Mutations in a minibinder designed against a plasmid stabilization protein

The target is a plasmid stabilization protein from unclassified Hydrogenophilales, and the sequence used may be one domain of it.

Target sequence: MTRCSAAWRRALRIDYLSGAAADLEDIKRHYLEAGGKALALRVVRRIRAAVASLADNPHIAPPYELATGLHRLVVAKGAFLAFYRVADHIEVVHVRRAERMPVTAENLEQIG

Starting binder sequence: PSMKEVVEFMEKIKKAIENGASFEELEELQADFDAKEANKLFFELAQMYDNGESREAMIAAAQQLIDQAKAKQ

Modelled complex:
């Protein structure tokens, strides 16, 4: 019996790079100030859940045309964006609220 | 918070894991505790949880980070 199950399908590990980890802390802090603990946790949980789902389908989000090698995952109906690469594992590079300056290859290079 | 308070908080997180706390409960404990070492611990635990690692692995990782923080005191 062949199972098309998680045992055959490699669930890629997901790592947040330090910049993305800092981004999530900034988002949490923002919503703590704006609406308190319950709101902040709901937001962070929504983002982490969306990112965690990539383990089963890493290419669900299309390539991000403004930065070669990145995929852009839309979270919470467009309130947040998560940018990630797919290699041996998934690397989350950046997380932001959608109301900020667009992420481009030029902007990423200039920021470093 | 002082480094002693940070280490005490990290021990509280580890103990909660040992006592069967859900990850949501851990999130609530950490939500408004803002310190570098505690944030690093919690983020590593969150990644391990999202990647499906065991409770035992999370406890071991927590202890390693606690030991590292204690070495800095």
């Amino acid at each position: 019996m062949t199972r098309c199950s998680a045992a055959w399908r490699r669930a890629l590990r997901i790592d947040y790079l330090s910049g993305a980890a800092a981004d999530l802390e900034d988002i949490k802090r923002h919503y703590l100030e704006a609406g308190g603990k319950a709101l902040a946790l709901r937001v962070v949980r929504r983002i982490r859940a969306a990112v965690a789902s990539l383990a089963d389908n890493p290419h669900i989000a299309p390539p991000y045309e403004l930065a070669t090698g990145l995929h852009r995952l839309v979270v919470a109906k467009g309130a947040f964006l998560a940018f990630y690469r797919v290699a041996d594992h998934i690397e989350v590079v950046h997380v932001r609220r959608a109301e900020r300056m667009p992420v481009t290859a030029e902007n990423l290079e200039q920021i470093g | 918070p002082s480094m002693k308070e940070v280490v005490e908080f990290m021990e509280k997180i580890k103990k909660a894991i040992e006592n069967g706390a859900s990850f949501e409960e851990l999130e609530e404990l950490q939500a408004d505790f803002d310190a570098k070492e505690a944030n690093k611990l919690f983020f590593e635990l969150a990644q391990m949880y999202d990647n499906g690692e065991s409770r035992e692995a999370m406890i071991a990782a927590a202890q390693q980070l606690i030991d590292q923080a204690k070495a800095k005191q």

All structures and effects described here are computed, and none has been confirmed by experiment.

The first variant is E27->A + E53->D. In binder helix 2, E27 lies against target L41 and R45 and forms salt bridges with R45 and R48, while the binder's loop residue E53 pairs with target R13. Predicted binding shows no clear shift, and the starting design remains the current lead. D53 keeps the R13 bridge, but A27 only grazes L41. A new bridge between binder D32 and target K37 may offset the loss.

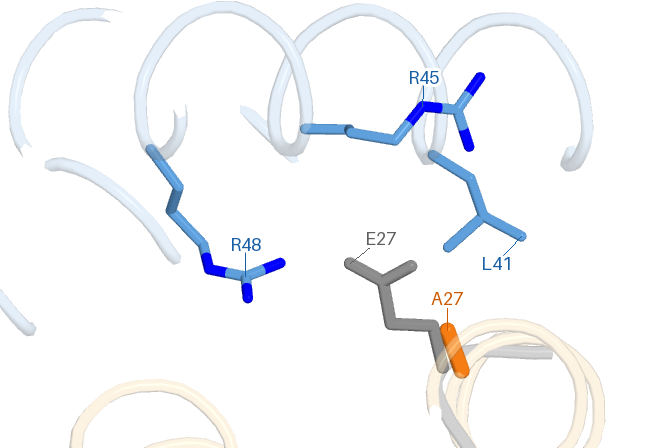
E27->A near target L41, R45 and R48, with the old side chain gray, the new one orange and target residues blue. Here and below, any dashes link polar atoms that lie close in one sampled model; only those that persist from model to model count as bonds in the text.

Q30->L + D32->E alters helix 2, where Q30 hydrogen-bonds to target K28 and D32 has no steady partner. Once the pair is introduced, the modelled interaction strengthens, and this variant becomes the current lead. L30 makes little contact with K28, but the longer E32 reaches target K37, and binder N39 and F42 now engage K28. This rearrangement may explain the gain, which cannot be assigned to either mutation alone.

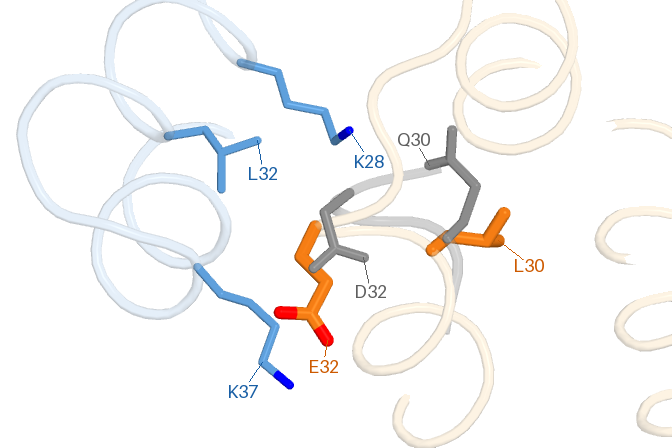
Q30->L + D32->E near target K28, L32 and K37.

F42->M replaces a ring in binder helix 3 that rests on target K28 and V44. The variant is predicted to underperform the current lead and is dropped. Methionine loses V44 and scarcely reaches K28, suggesting that a flexible chain covers this nonpolar patch less well than a flat ring.

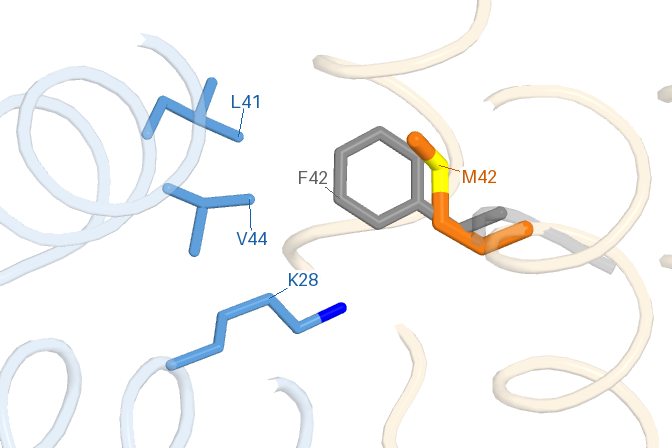
F42->M near target K28, L41 and V44.

A46->Y enlarges a helix 3 residue that sits against target R48. Predicted binding falls sharply, and the mutation is discarded. Tyrosine touches target V44 as well as R48, but binder F23 and E27 both lose their hold on R48. The bulky ring probably crowds the arginine away from these partners.

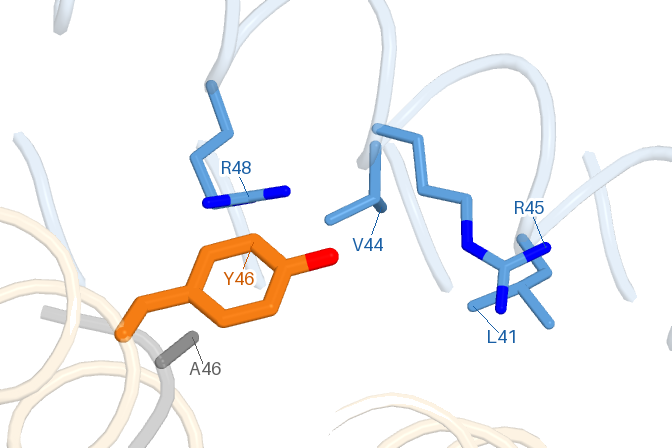
A46->Y near target L41, V44, R45 and R48.

F23->Q + E24->R changes helix 2, where F23 lies against target R48 and E24 brushes target R45. With both in place, the computed interaction weakens greatly, so neither is kept. Q23 hardly contacts R48, and R24 brings a positive charge beside R45. Lost packing and charge repulsion could each contribute.

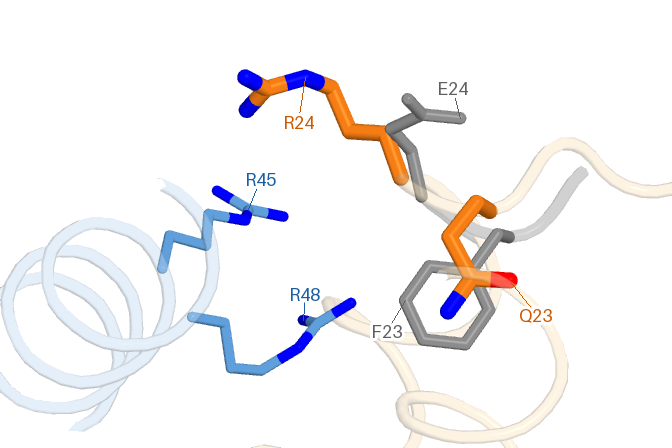
F23->Q + E24->R near target R45 and R48.

F23->L changes only the binder ring that meets target R48. This binder is expected to fall far short of the current lead, which stands. Leucine makes only marginal contact with R48, and binder A31 and F42 lose contacts with target K28. Hydrophobicity alone seems insufficient here, perhaps because an aromatic face suits the flat, charged end of arginine.

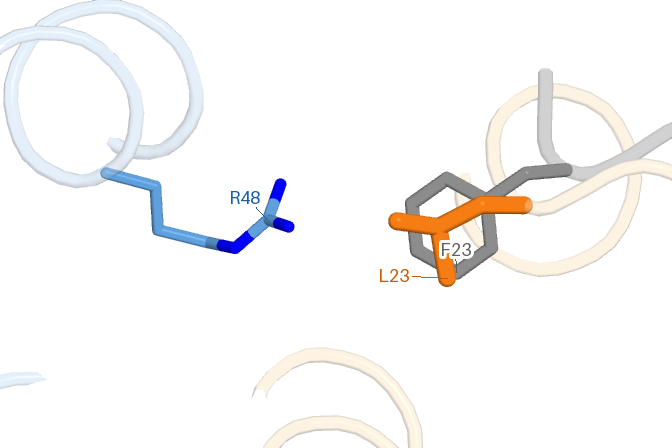
F23->L near target R48.

D50->Y replaces a helix 3 aspartate that forms a salt bridge with target R48. The predicted effect on binding is downward, and D50 is retained. Tyrosine lies against R48 without complementing its charge, and binder F23 and E27 lose their R48 contacts. As at position 46, an added ring appears to disturb the arrangement around this arginine.

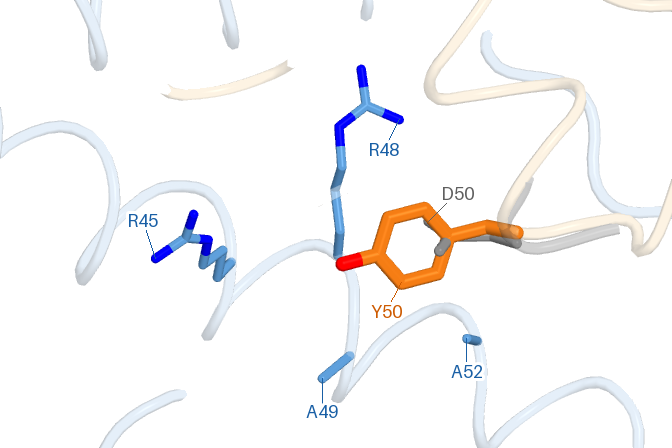
D50->Y near target R45, R48, A49 and A52.

E44->K reverses the charge of a helix 3 residue that has no steady contact with the target. The modelled interaction strengthens, and the mutation joins the current lead. Binder K44 also has no steady target partner, although binder N39 now nestles against target K28. The contacts do not readily explain the gain, which may be indirect.

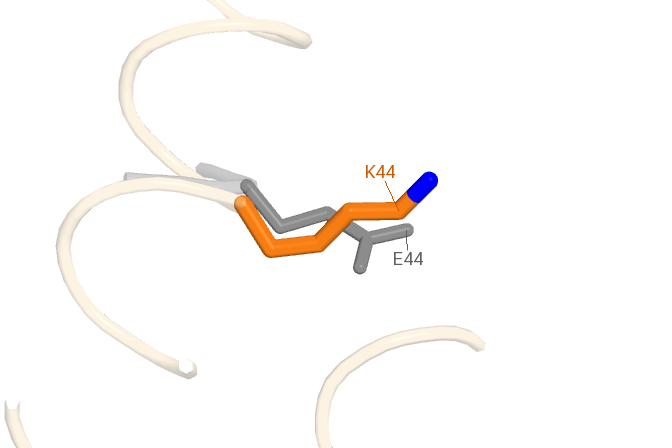
E44->K, with no target residue close enough to be drawn.

F42->Y adds a hydroxyl to the binder ring that covers target K28 and V44. The variant is predicted to outbind the current lead and takes its place. Tyrosine keeps the same partners, consistent with the preference for a ring suggested by methionine. No new hydrogen bond to the target appears, so the source of the advantage is unclear.

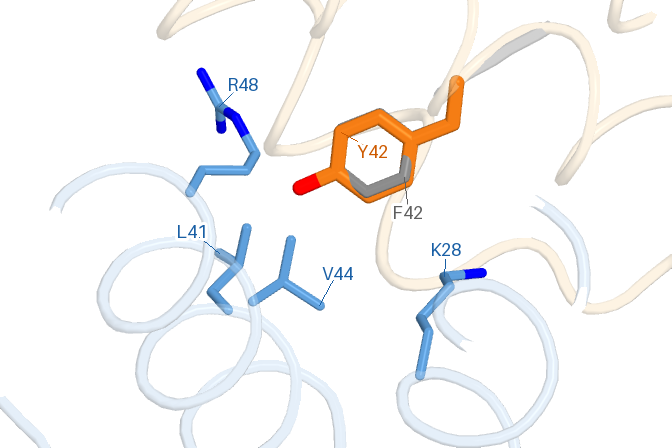
F42->Y near target K28, L41, V44 and R48.

F43->W enlarges a helix 3 ring that contacts target L24, E25, K28 and V44. Computed binding declines, and F43 stays. Tryptophan adds contact with target A21 and a hydrogen bond to E25, but the backbone at binder L30 and A31 no longer bonds to K28, and binder E28 loses its bridge to target R45. The larger ring may gain local contacts at the cost of displacing helix 2.

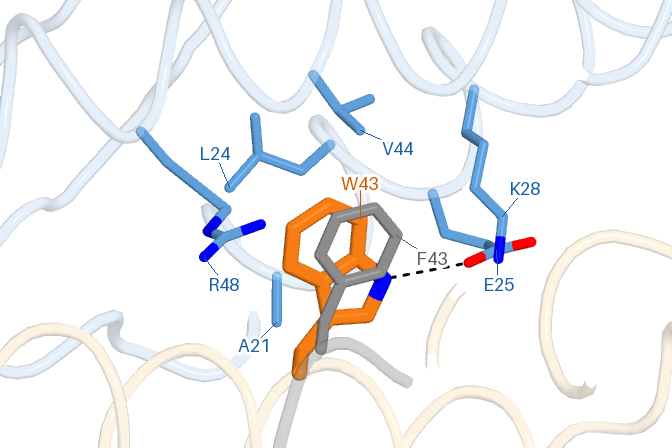
F43->W near target A21, L24, E25, K28, V44 and R48.

F33->W alters a binder loop residue that makes a backbone hydrogen bond with target K28. The predicted interaction persists essentially unaltered, and the current lead is unchanged. W33 keeps that bond, although binder L30 loses its own to K28. A contact made through the main chain plausibly depends little on which ring is attached.

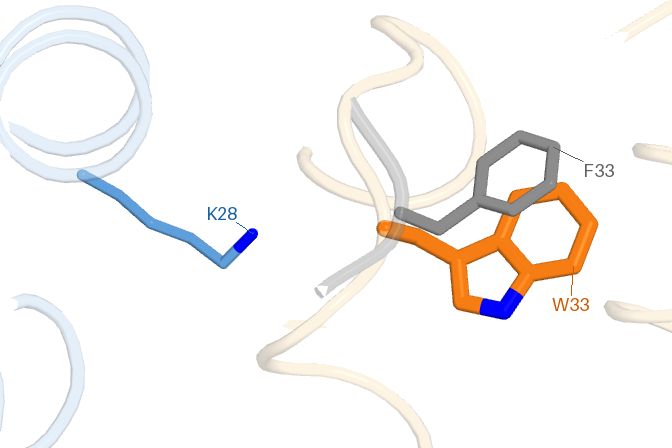
F33->W near target K28.

A31->F replaces a small helix 2 residue that touches target K37 and L41 and bonds to target K28 through its backbone. This binder is predicted to roughly match the current lead and is not adopted. The ring spreads across target K28, K37, A40, L41 and V44, but the backbone bonds from binder positions 31 and 33 to K28 disappear. Added packing and lost polar contacts seem to cancel.

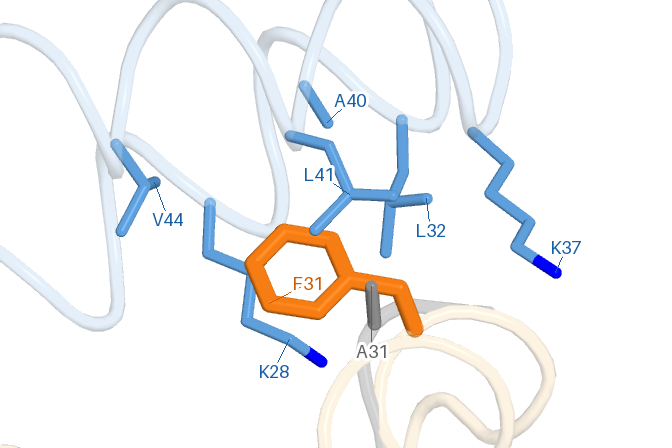
A31->F near target K28, L32, K37, A40, L41 and V44.

N51->T changes a helix 3 residue that lies against target R13 and hydrogen-bonds to the backbone of target I14. Predicted binding drops steeply, and the mutation is rejected. Threonine has no steady target contact, and a new bond from binder Q47 to I14 does not make up for it. The shorter, branched side chain probably cannot reach the target strand as the asparagine amide does.

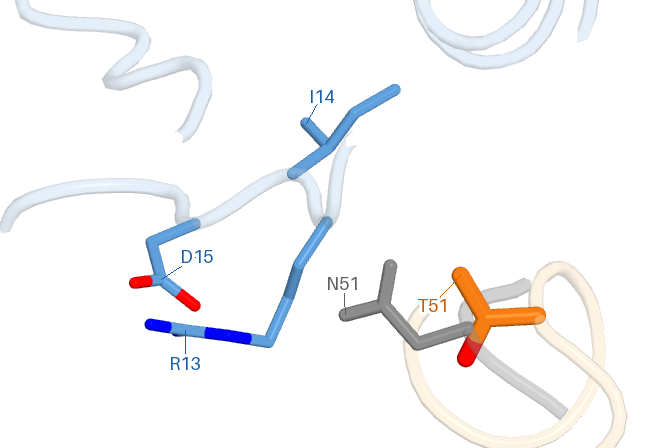
N51->T near target R13, I14 and D15.

A31->S adds a hydroxyl to the binder alanine beside target K28, K37 and L41. Once it is introduced, the modelled interaction weakens, so A31 remains. Serine keeps K37 but loses L41, and the backbone bonds from binder positions 30, 31 and 33 to K28 are gone. Since phenylalanine is tolerated, the site appears to favor nonpolar character more than a particular size.

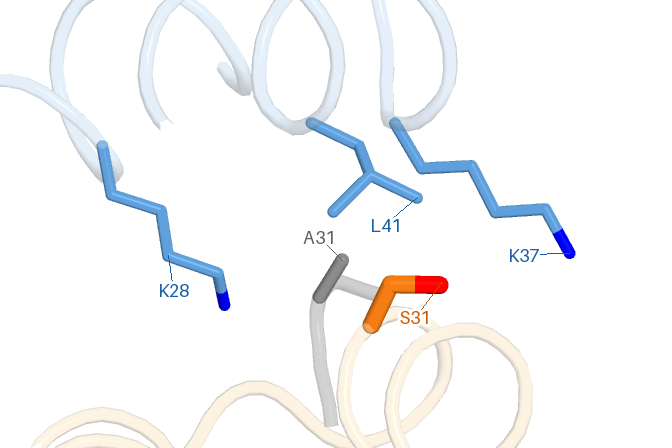
A31->S near target K28, K37 and L41.

N39->E puts a charge on a helix 3 residue that touches target E25 and K28 and hydrogen-bonds to K28. The variant is expected to bind far more weakly than the current lead and is set aside. Glutamate loses the K28 bond and sits close to the negative E25. A neutral amide probably suits this spot because it can engage the lysine without repelling the neighboring acid.

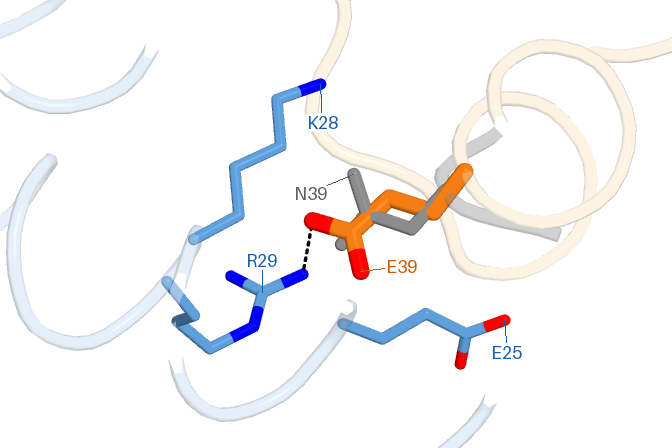
N39->E near target E25, K28 and R29.

A31->E + Y42->R replaces the binder alanine next to target K28, K37 and L41 and the binder ring over target K28 and V44. Computed binding moves strongly downward, and neither mutation is carried forward. E31 forms a salt bridge with K28 and R42 another with target E25, but R42 also approaches the like-charged K28 and leaves V44. The new bridges apparently cannot replace nonpolar packing, though the share of each mutation is unknown.

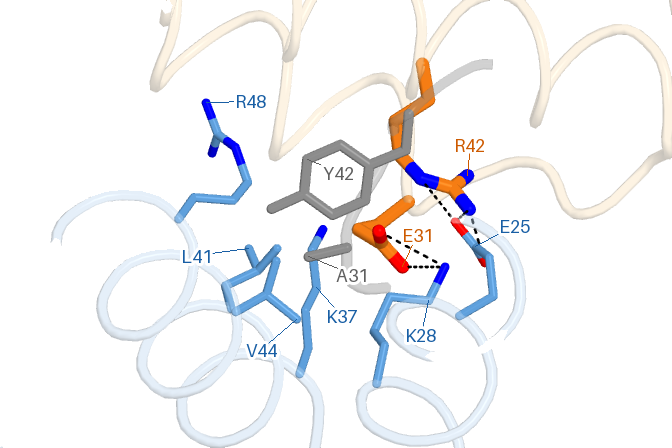
A31->E + Y42->R near target E25, K28, K37, L41, V44 and R48.

E27->G + L30->F changes helix 2, where E27 touches target L41 and bridges target R45 and R48, and L30 makes a backbone bond with target K28. The predicted interaction weakens markedly, leaving the current lead in place. G27 loses the bridges, and F30 keeps its backbone bond while binder A31 and F33 lose theirs. Because the earlier variant containing A27 shed the same bridges without a net penalty, helix loosening by glycine or the bulk of F30 may matter here.

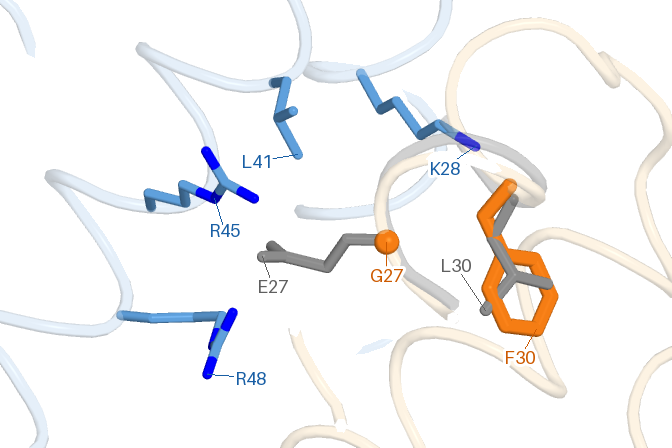
E27->G + L30->F near target K28, L41, R45 and R48.

E32->M removes the charge from a helix 2 residue lying against target K37. This binder is predicted to underperform the current lead, so E32 is kept. Methionine still touches K37, but binder L30 loses its backbone bond to target K28. An acid may suit the nearby lysine better, even without a steady salt bridge.

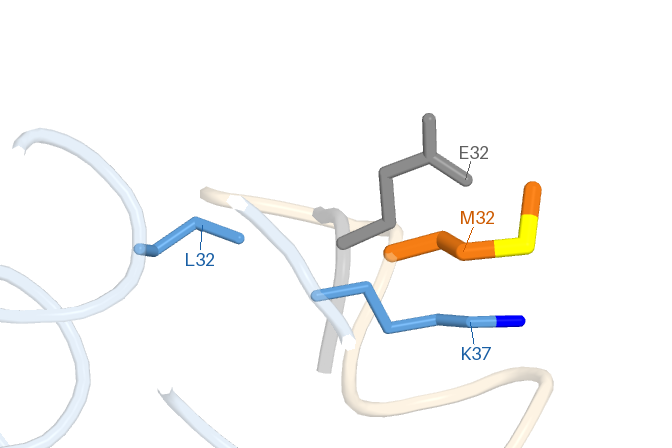
E32->M near target L32 and K37.

The best design overall carries Q30->L + D32->E + F42->Y + E44->K. Its modelled interface is confident, and it is predicted to bind far better than the starting design.

Final binder sequence: PSMKEVVEFMEKIKKAIENGASFEELEELLAEFDAKEANKLYFKLAQMYDNGESREAMIAAAQQLIDQAKAKQ

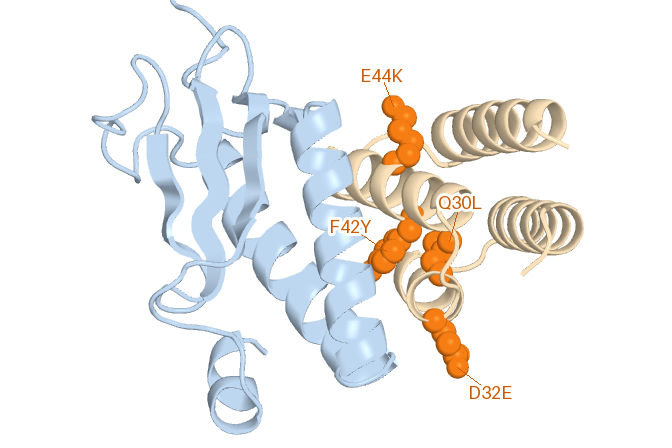
The final complex, with the target pale blue, the binder pale orange and side chains that differ from the start as orange spheres.

Against this target, the predictions favor a binder that surrounds target R48 and K28 with closely fitted partners. R48 is best served by an aromatic ring at binder position 23, a small residue at 46 and an acid at 50. Binder E27 also pairs with it, although a variant with alanine there is tolerated. Around target K28, the models prefer a neutral amide at binder 39, tyrosine at 42, phenylalanine at 43 and a nonpolar residue at 31, with the backbone at 30, 31 and 33 placed for hydrogen bonding. At the target strand, binder N51 supplies an amide for the I14 backbone, and either acid at 53 pairs with R13. Glutamate at binder 32 and lysine at 44 are also favored, the latter for unclear reasons.

The predictions disfavor added bulk at binder 43, 46 and 50, loss of the rings at 23 and 42, a shorter side chain at 51, and like charges beside target E25 and possibly K28 and R45. New contacts bring no predicted benefit when they displace the existing ones around target K28 and R48.